Designing an antibody Fv against ribosomal protein L11 methyltransferase

The target is the 50S ribosomal protein L11 methyltransferase of a Dehalococcoidia bacterium, possibly just one domain of it.

Target sequence: MAWQELSITVPHEYVEPVSYLFSRYGKGLSTELAARGQVLLRTYVTTGSRQRMARIDVGIRLIASIEPIGELQIHELPEDEDWQNAWKSHFRILRIGKNLVIKPPGWN

Starting Fv: VH: EVQLVESGGGLVQPGGSLRLSCAASGFTLSNYLMHWVRQAPGKGLEWVASIASGGSITSYADSVKGRFTISADTSKNTAYLQMNSLRAEDTAVYYCAREPGFGFFGLFPPDQTGMYWGQGTLVTVSS VL: DIQMTQSPSSLSASVGDRVTITCRASQSIYDDLAWYQQKPGKAPKLLIYSASYLQSGVPSRFSGSRSGTDFTLTISSLQPEDFATYYCQQYESLSWTFGQGTKVEIK

Predicted complex (target, then binder):
Amino acid sequence: MAWQELSITVPHEYVEPVSYLFSRYGKGLSTELAARGQVLLRTYVTTGSRQRMARIDVGIRLIASIEPIGELQIHELPEDEDWQNAWKSHFRILRIGKNLVIKPPGWN
Amino acid sequence: EVQLVESGGGLVQPGGSLRLSCAASGFTLSNYLMHWVRQAPGKGLEWVASIASGGSITSYADSVKGRFTISADTSKNTAYLQMNSLRAEDTAVYYCAREPGFGFFGLFPPDQTGMYWGQGTLVTVSS
Amino acid sequence: DIQMTQSPSSLSASVGDRVTITCRASQSIYDDLAWYQQKPGKAPKLLIYSASYLQSGVPSRFSGSRSGTDFTLTISSLQPEDFATYYCQQYESLSWTFGQGTKVEIK
């Protein structure tokens, strides 16, 4: 089963709509600070998930009609067990005291 | 004002071809998923094909795969359905429809998020 | 494919009656459900989209609601022009699917 990483960099005011879009149609969600006032968001879909891809692309196009945002980037990921295990470890939720780390939704 | 106007229907013999058009106004077609739906005489509604991203993402019903091609010309704000190898069972009124746009807590007005259908164009496949 | 199970297949009602039609989706479709009205020889007319949003120009006696994968169209006080066939339709998938229809007839 092949996976694709979808990513986009947006101004902070569009993080919530993109997060909603990625969470609804993608598998997993990560956010990280990219540059001044810019946030990089990622999600994952299987290569055969054309409907999820279509919904994400259309959602991004509609957000972009308000003002310019980054371009949606699509990268196919290797089909090996080591990548899948590393990806799961990278996005695990850890709770230590008040700290919270994001776990991808729907990965399991 | 959002409008969809279908055209290109008509009478055609089995094995023939037709190209349907769906002219869109009041919105940018490439920002939405567009669909073709048909209704045979006395029957229910049947989805035929979908297009998104100005043509880069398409999907087809099993009954039309390999025979029909959905496409779009963004410079004309128009979607198309090329129908080849037509059969009697393809006889129907063909509608185009715009799926509701991405909705997020009042970010967009209702005409950006609503669903719209055209009035349909009749295709008759008969000897 | 997502199956839409619509019920009843027909019903008889009088003007002024409250009418309720239901659809169940075979899996989650979120709120991506539309309701249509169709009269013989006419194109389908959109009534409700996004499960509960009334299309412009549709009378307020029509309403839609969702509970999980169960969706309901309600006509609060049936009018003579409401005798028609009603369809539900999911659009969560690119492969749209429609309910089989509910014919609302004069009692």

The site is helical and draws on two stretches of the target, Y14 to Y25 and R50 to I66. It mixes hydrophobic residues such as L21, V58, L62 and I63 with the arginines R24, R50, R55 and R61. Numbering runs sequentially along each chain. All structures and outcomes here are computed, and none has been checked by experiment. Each design is built on the running best, initially the starting Fv, and compared with it.

Design 1. How does heavy-chain N31M+S53Y+F104M with light-chain L94W fare?

Result: It scores far below the starting Fv and yields no reliable pose. In the starting Fv, heavy-chain S53 hydrogen-bonds to target D57, and light-chain L94 lies against target Q51 and A54. Large aromatic rings may crowd those spots, but without a pose the cause stays open.

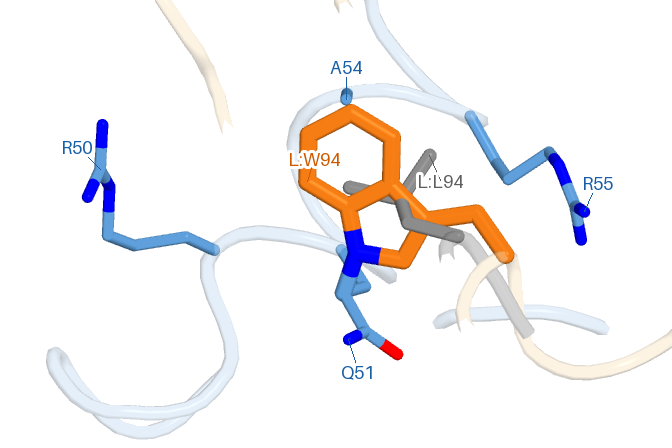
Light-chain L94W is shown near target R50, Q51, A54 and R55, with the old side chain gray, the new one orange and target residues blue. These views use one predicted model apiece and draw its polar contacts as dashes; the discussion ignores those that don't recur across predictions.

Design 2. What comes of heavy-chain A52V+T58I+G103L with light-chain E92F?

Result: Predicted binding is weaker. Heavy-chain V52 sits more closely against target A54 and V58, and light-chain F92 reaches target Y25 while keeping its backbone hydrogen bond to R55. However, the heavy chain loses the hydrogen bonds from position 58 to target R50 and from S53 to target D57, and its L103 finds no lasting contact. The added packing may not repay those losses.

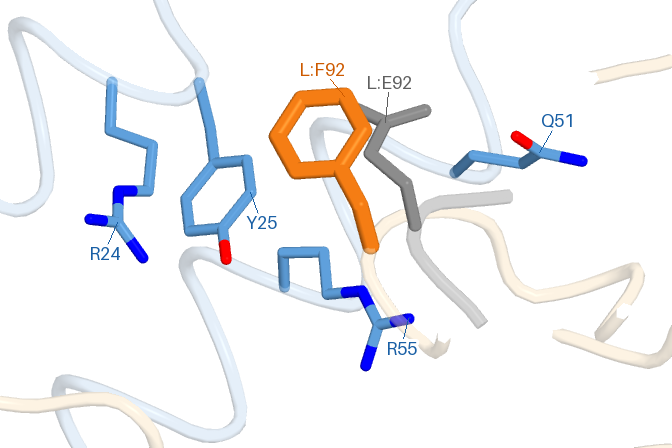
Light-chain E92F is shown with target R24, Y25, Q51 and R55.

Design 3. Where does heavy-chain A52I+F104Y with light-chain D32W+E92D land?

Result: It scores below the starting Fv. The hydroxyl of heavy-chain Y104 adds a hydrogen bond to target E16. Light-chain W32 rests against target R24 and Y25 but cannot form the salt bridge that aspartate made with R24, and light-chain Y30 also loses touch with that arginine. Giving up the charge pair is one plausible cost.

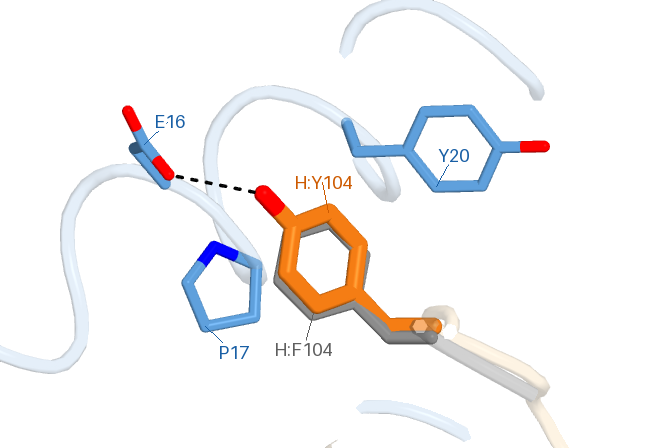
Heavy-chain F104Y is shown with target E16, P17 and Y20.

Design 4. What does heavy-chain F102L do alone?

Result: Predicted binding is essentially unchanged, and the starting Fv remains the running best. The phenylalanine in CDR-H3 spans target P17, Y20, L21, G59 and I63, while leucine retains only L21 and I63. A hydrophobic side chain reaching that core appears sufficient, even without a ring.

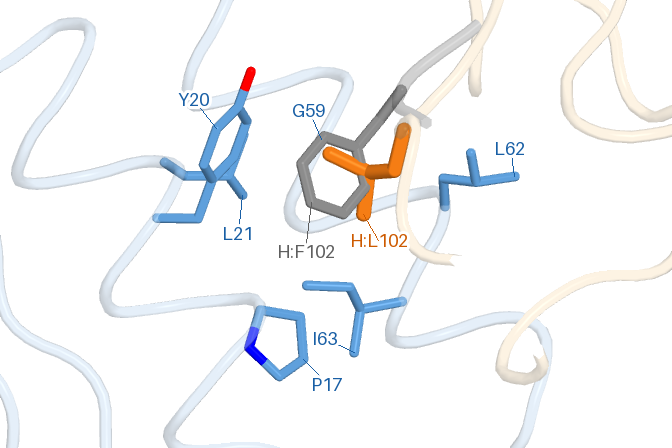
Heavy-chain F102L is shown with target P17, Y20, L21, G59, L62 and I63.

Design 5. How does heavy-chain Y32R+T58D with light-chain I29Y+S93Y compare?

Result: This combination scores below the running best. Heavy-chain R32 still lies against target L62, though it brings a charge to a hydrophobic partner. Heavy-chain D58 loses the backbone hydrogen bond to target R50 and forms no salt bridge in its place. In the light chain, Y93 trades a hydrogen bond to target Q51 for packing, and Y29 has no stable partner.

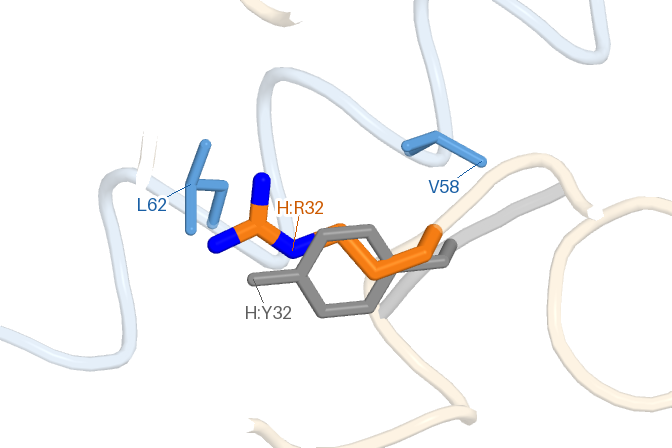
Heavy-chain Y32R is shown with target V58 and L62.

Design 6. What happens with heavy-chain E99D alone?

Result: Predicted binding is stronger, so E99D is carried forward. Both acids form a salt bridge with target R55, but aspartate is one methylene shorter. Elsewhere in the heavy chain, G54 gains a backbone hydrogen bond to target R61, while S53 lets go of target D57 and L33 of target V58. The shorter acid may hold the same charge pair with the Fv seated more favorably.

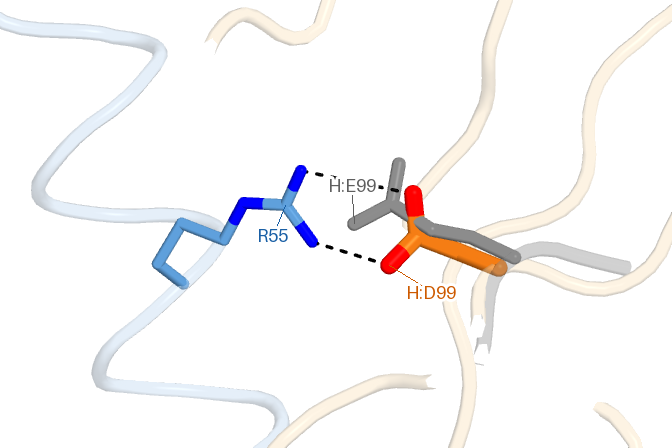
Heavy-chain E99D is shown with target R55.

Design 7. What is the effect of heavy-chain G55S+G101P+F104M+T113L?

Result: The design scores above the running best, and all four mutations are kept. In the heavy chain, S55 settles against target D57, and P101 meets target L62 where glycine had no steady contact. Position 104 moves from target E16, P17 and Y20 to G59 and I63, while F102 leaves those two for target R24 and Y25. Heavy-chain L113 makes no lasting contact.

Proline may stiffen CDR-H3 while flexible methionine fits between the helices, but the credit belongs to the group. F104M also appears in design 1, so its presence alone does not decide the outcome.

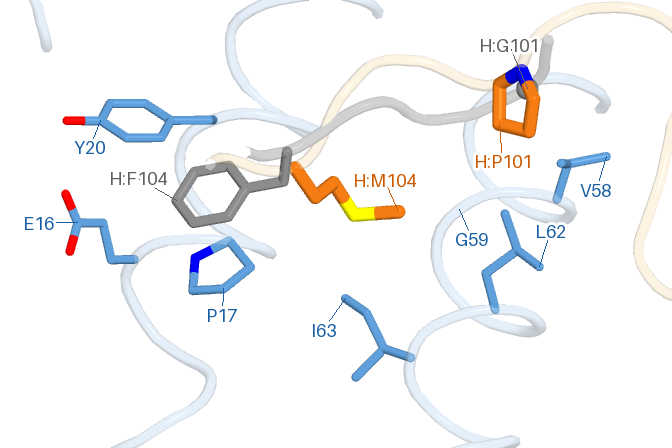
Heavy-chain F104M+G101P is shown with target E16, P17, Y20, V58, G59, L62 and I63.

Design 8. What follows from heavy-chain I57L+D99E+F108R with light-chain Y91F?

Result: Predicted binding is much weaker. Heavy-chain R108 abandons the hydrophobic patch of target L62 and I66, which suits phenylalanine far better than a charged group. Heavy-chain L57 loses target M53, and neighboring T58 loses its hydrogen bond to target R50. Heavy-chain E99 and light-chain F91 both keep their links to target R55, although D99E undoes the favorable mutation of design 6.

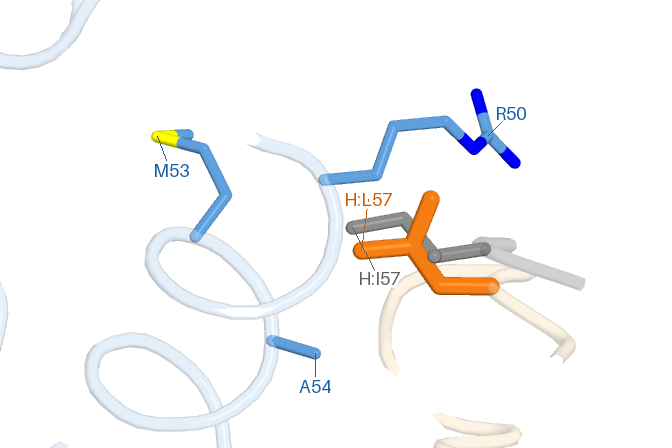
Heavy-chain I57L is shown with target R50, M53 and A54.

Design 9. How does heavy-chain S55R+I57Q with light-chain Y30F+D32L turn out?

Result: It falls far below the running best, with no dependable pose. Light-chain D32L removes the acid paired with target R24, and heavy-chain I57Q puts a polar group where isoleucine lay against target R50, M53 and A54. Either could hurt, but there are no new contacts to judge by.

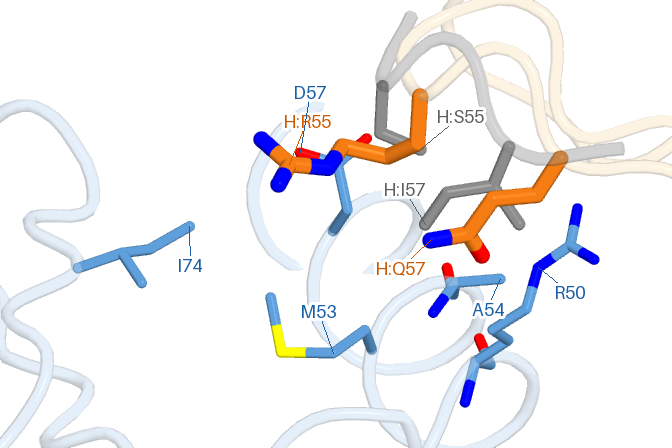
Heavy-chain S55R+I57Q is shown with target R50, M53, A54, D57 and I74.

Design 10. What does heavy-chain S55G+D99H+M104F with light-chain E92L give?

Result: Predicted binding is far weaker, and the model cannot place the Fv with confidence. Two mutations restore starting residues. The others remove acids: heavy-chain D99, paired with target R55, and light-chain E92, which in the running best pairs with target R24. Losing both beside an arginine-rich surface is a reasonable suspect.

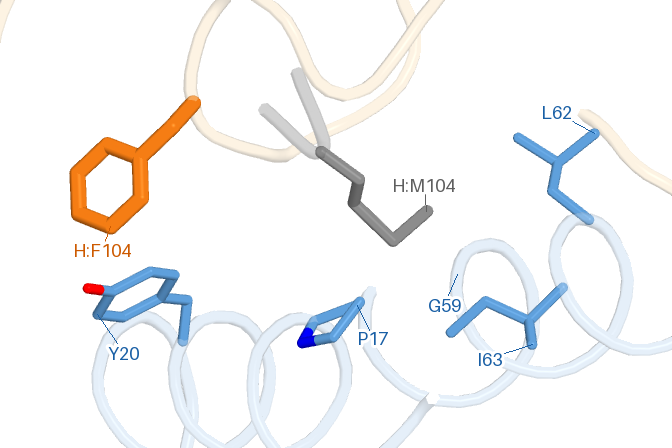
Heavy-chain M104F is shown with target P17, Y20, G59, L62 and I63, the variant laid onto the earlier design's pose.

Design 11. Where does heavy-chain N31M+T58Q with light-chain Y91W+E92H stand?

Result: It scores well below the running best, by a large margin. Heavy-chain M31 extends from target R61 to L62, but Q58 only grazes target R50. Light-chain W91 keeps its backbone hydrogen bond to target R55. Light-chain H92 loses the salt bridge to target R24 and the backbone bonds to Q51 and R55, and light-chain S93 releases target Q51. The loss of this polar network probably outweighs the extra packing.

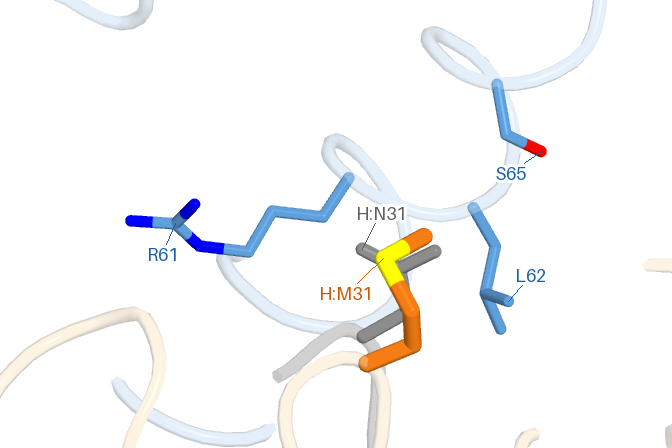
Heavy-chain N31M is shown with target R61, L62 and S65.

Design 12. What does heavy-chain I57R do alone?

Result: Predicted binding becomes much weaker. The arginine still touches target M53 and A54 but no longer R50. Heavy-chain T58 loses its hydrogen bond to target R50, and heavy-chain F102 loses target R24. Repulsion from R50 could contribute. Since leucine in design 8 also comes with loss of that hydrogen bond, isoleucine's branched shape may matter too.

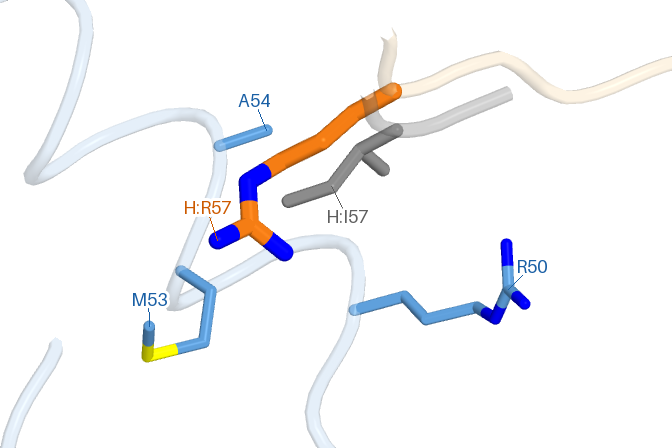
Heavy-chain I57R is shown with target R50, M53 and A54.

Design 13. How does heavy-chain S30T+L33I+F102L+G103D perform?

Result: It scores above the running best and replaces it. In the heavy chain, I33 keeps target V58 and exchanges R55 for A54, while L102 covers target Y20, L21, R24 and Y25 just as phenylalanine did. Heavy-chain T30 and D103 only brush target R61 and Y20, respectively. Further along CDR-H3, F105 gains target E16 and P17, and L107 gains target Y14. The loop may be settling more fully onto this helix, though no single mutation can be credited.

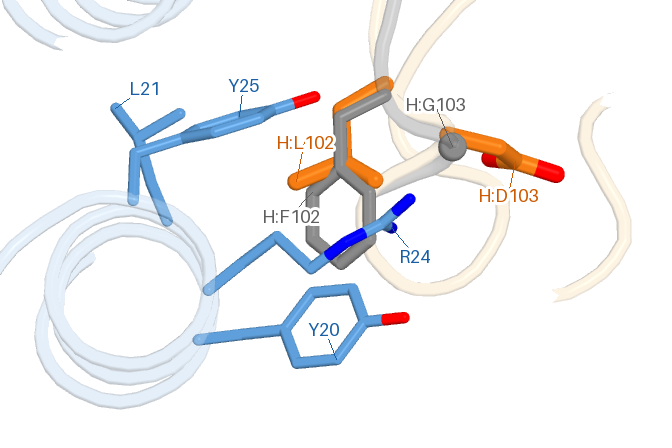
Heavy-chain F102L+G103D is shown with target Y20, L21, R24 and Y25.

Design 14. What comes of heavy-chain G54T+F108Y with light-chain Y91A+E92D?

Result: Predicted binding is far weaker, and the pose shifts. Heavy-chain T54 loses the backbone hydrogen bond to target R61. Heavy-chain Y108 merely skims target L62, where phenylalanine covered L62, I63 and I66. Light-chain positions 91 and 92 both release target R55, with D92 turning to target S49 and R52. The new polar contacts apparently cannot replace the old anchors.

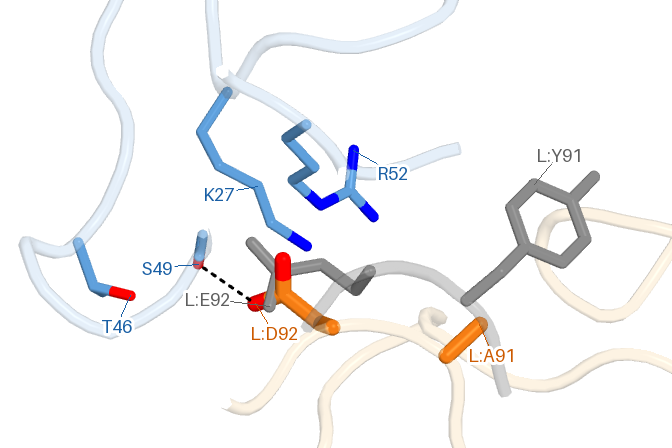
Light-chain Y91A+E92D is shown with target K27, T46, S49 and R52, the old binder laid onto the new pose.

The overall best is design 13, which scores far above the starting Fv and has a confidently predicted interface. It carries heavy-chain S30T+L33I+G55S+E99D+G101P+F102L+G103D+F104M+T113L and an unchanged light chain.

Final Fv: VH: EVQLVESGGGLVQPGGSLRLSCAASGFTLTNYIMHWVRQAPGKGLEWVASIASGSSITSYADSVKGRFTISADTSKNTAYLQMNSLRAEDTAVYYCARDPPLDMFGLFPPDQLGMYWGQGTLVTVSS VL: DIQMTQSPSSLSASVGDRVTITCRASQSIYDDLAWYQQKPGKAPKLLIYSASYLQSGVPSRFSGSRSGTDFTLTISSLQPEDFATYYCQQYESLSWTFGQGTKVEIK

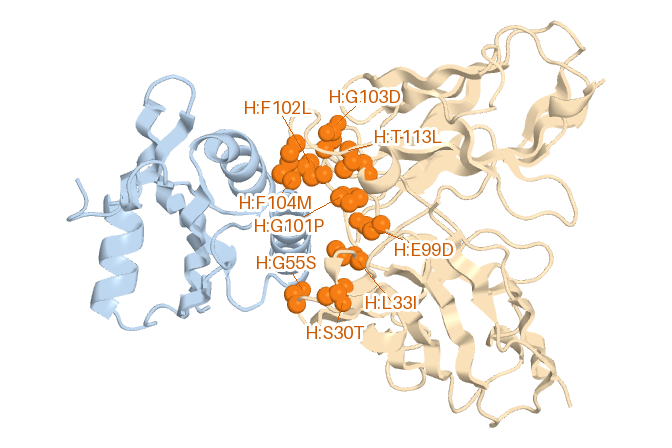
The final complex is shown with the target pale blue, the binder pale orange and side chains that differ from the start as orange spheres.

The predictions favor a hydrophobic CDR-H3 spread over both helical stretches. In the heavy chain, that means proline at 101 against target V58 and L62, leucine or phenylalanine at 102 against target L21, methionine at 104 against target G59 and I63, F105 and L107 around target P17, and phenylalanine at 108 on target L62, I63 and I66.

Around that core, they favor acids facing arginines: aspartate over glutamate at heavy-chain 99 for target R55, and light-chain D32 for target R24. They also favor heavy-chain I57 beside target M53 and A54, and keeping the backbone hydrogen bonds from heavy-chain G54 to target R61, heavy-chain T58 to target R50, and light-chain Y91 and E92 to target R55.

The clearest thing to avoid is arginine at heavy-chain 57. On the less direct evidence of combined mutations, the predictions also disfavor polar groups at heavy-chain 108, replacing heavy-chain T58 or light-chain E92, and trading a salt bridge for hydrophobic bulk.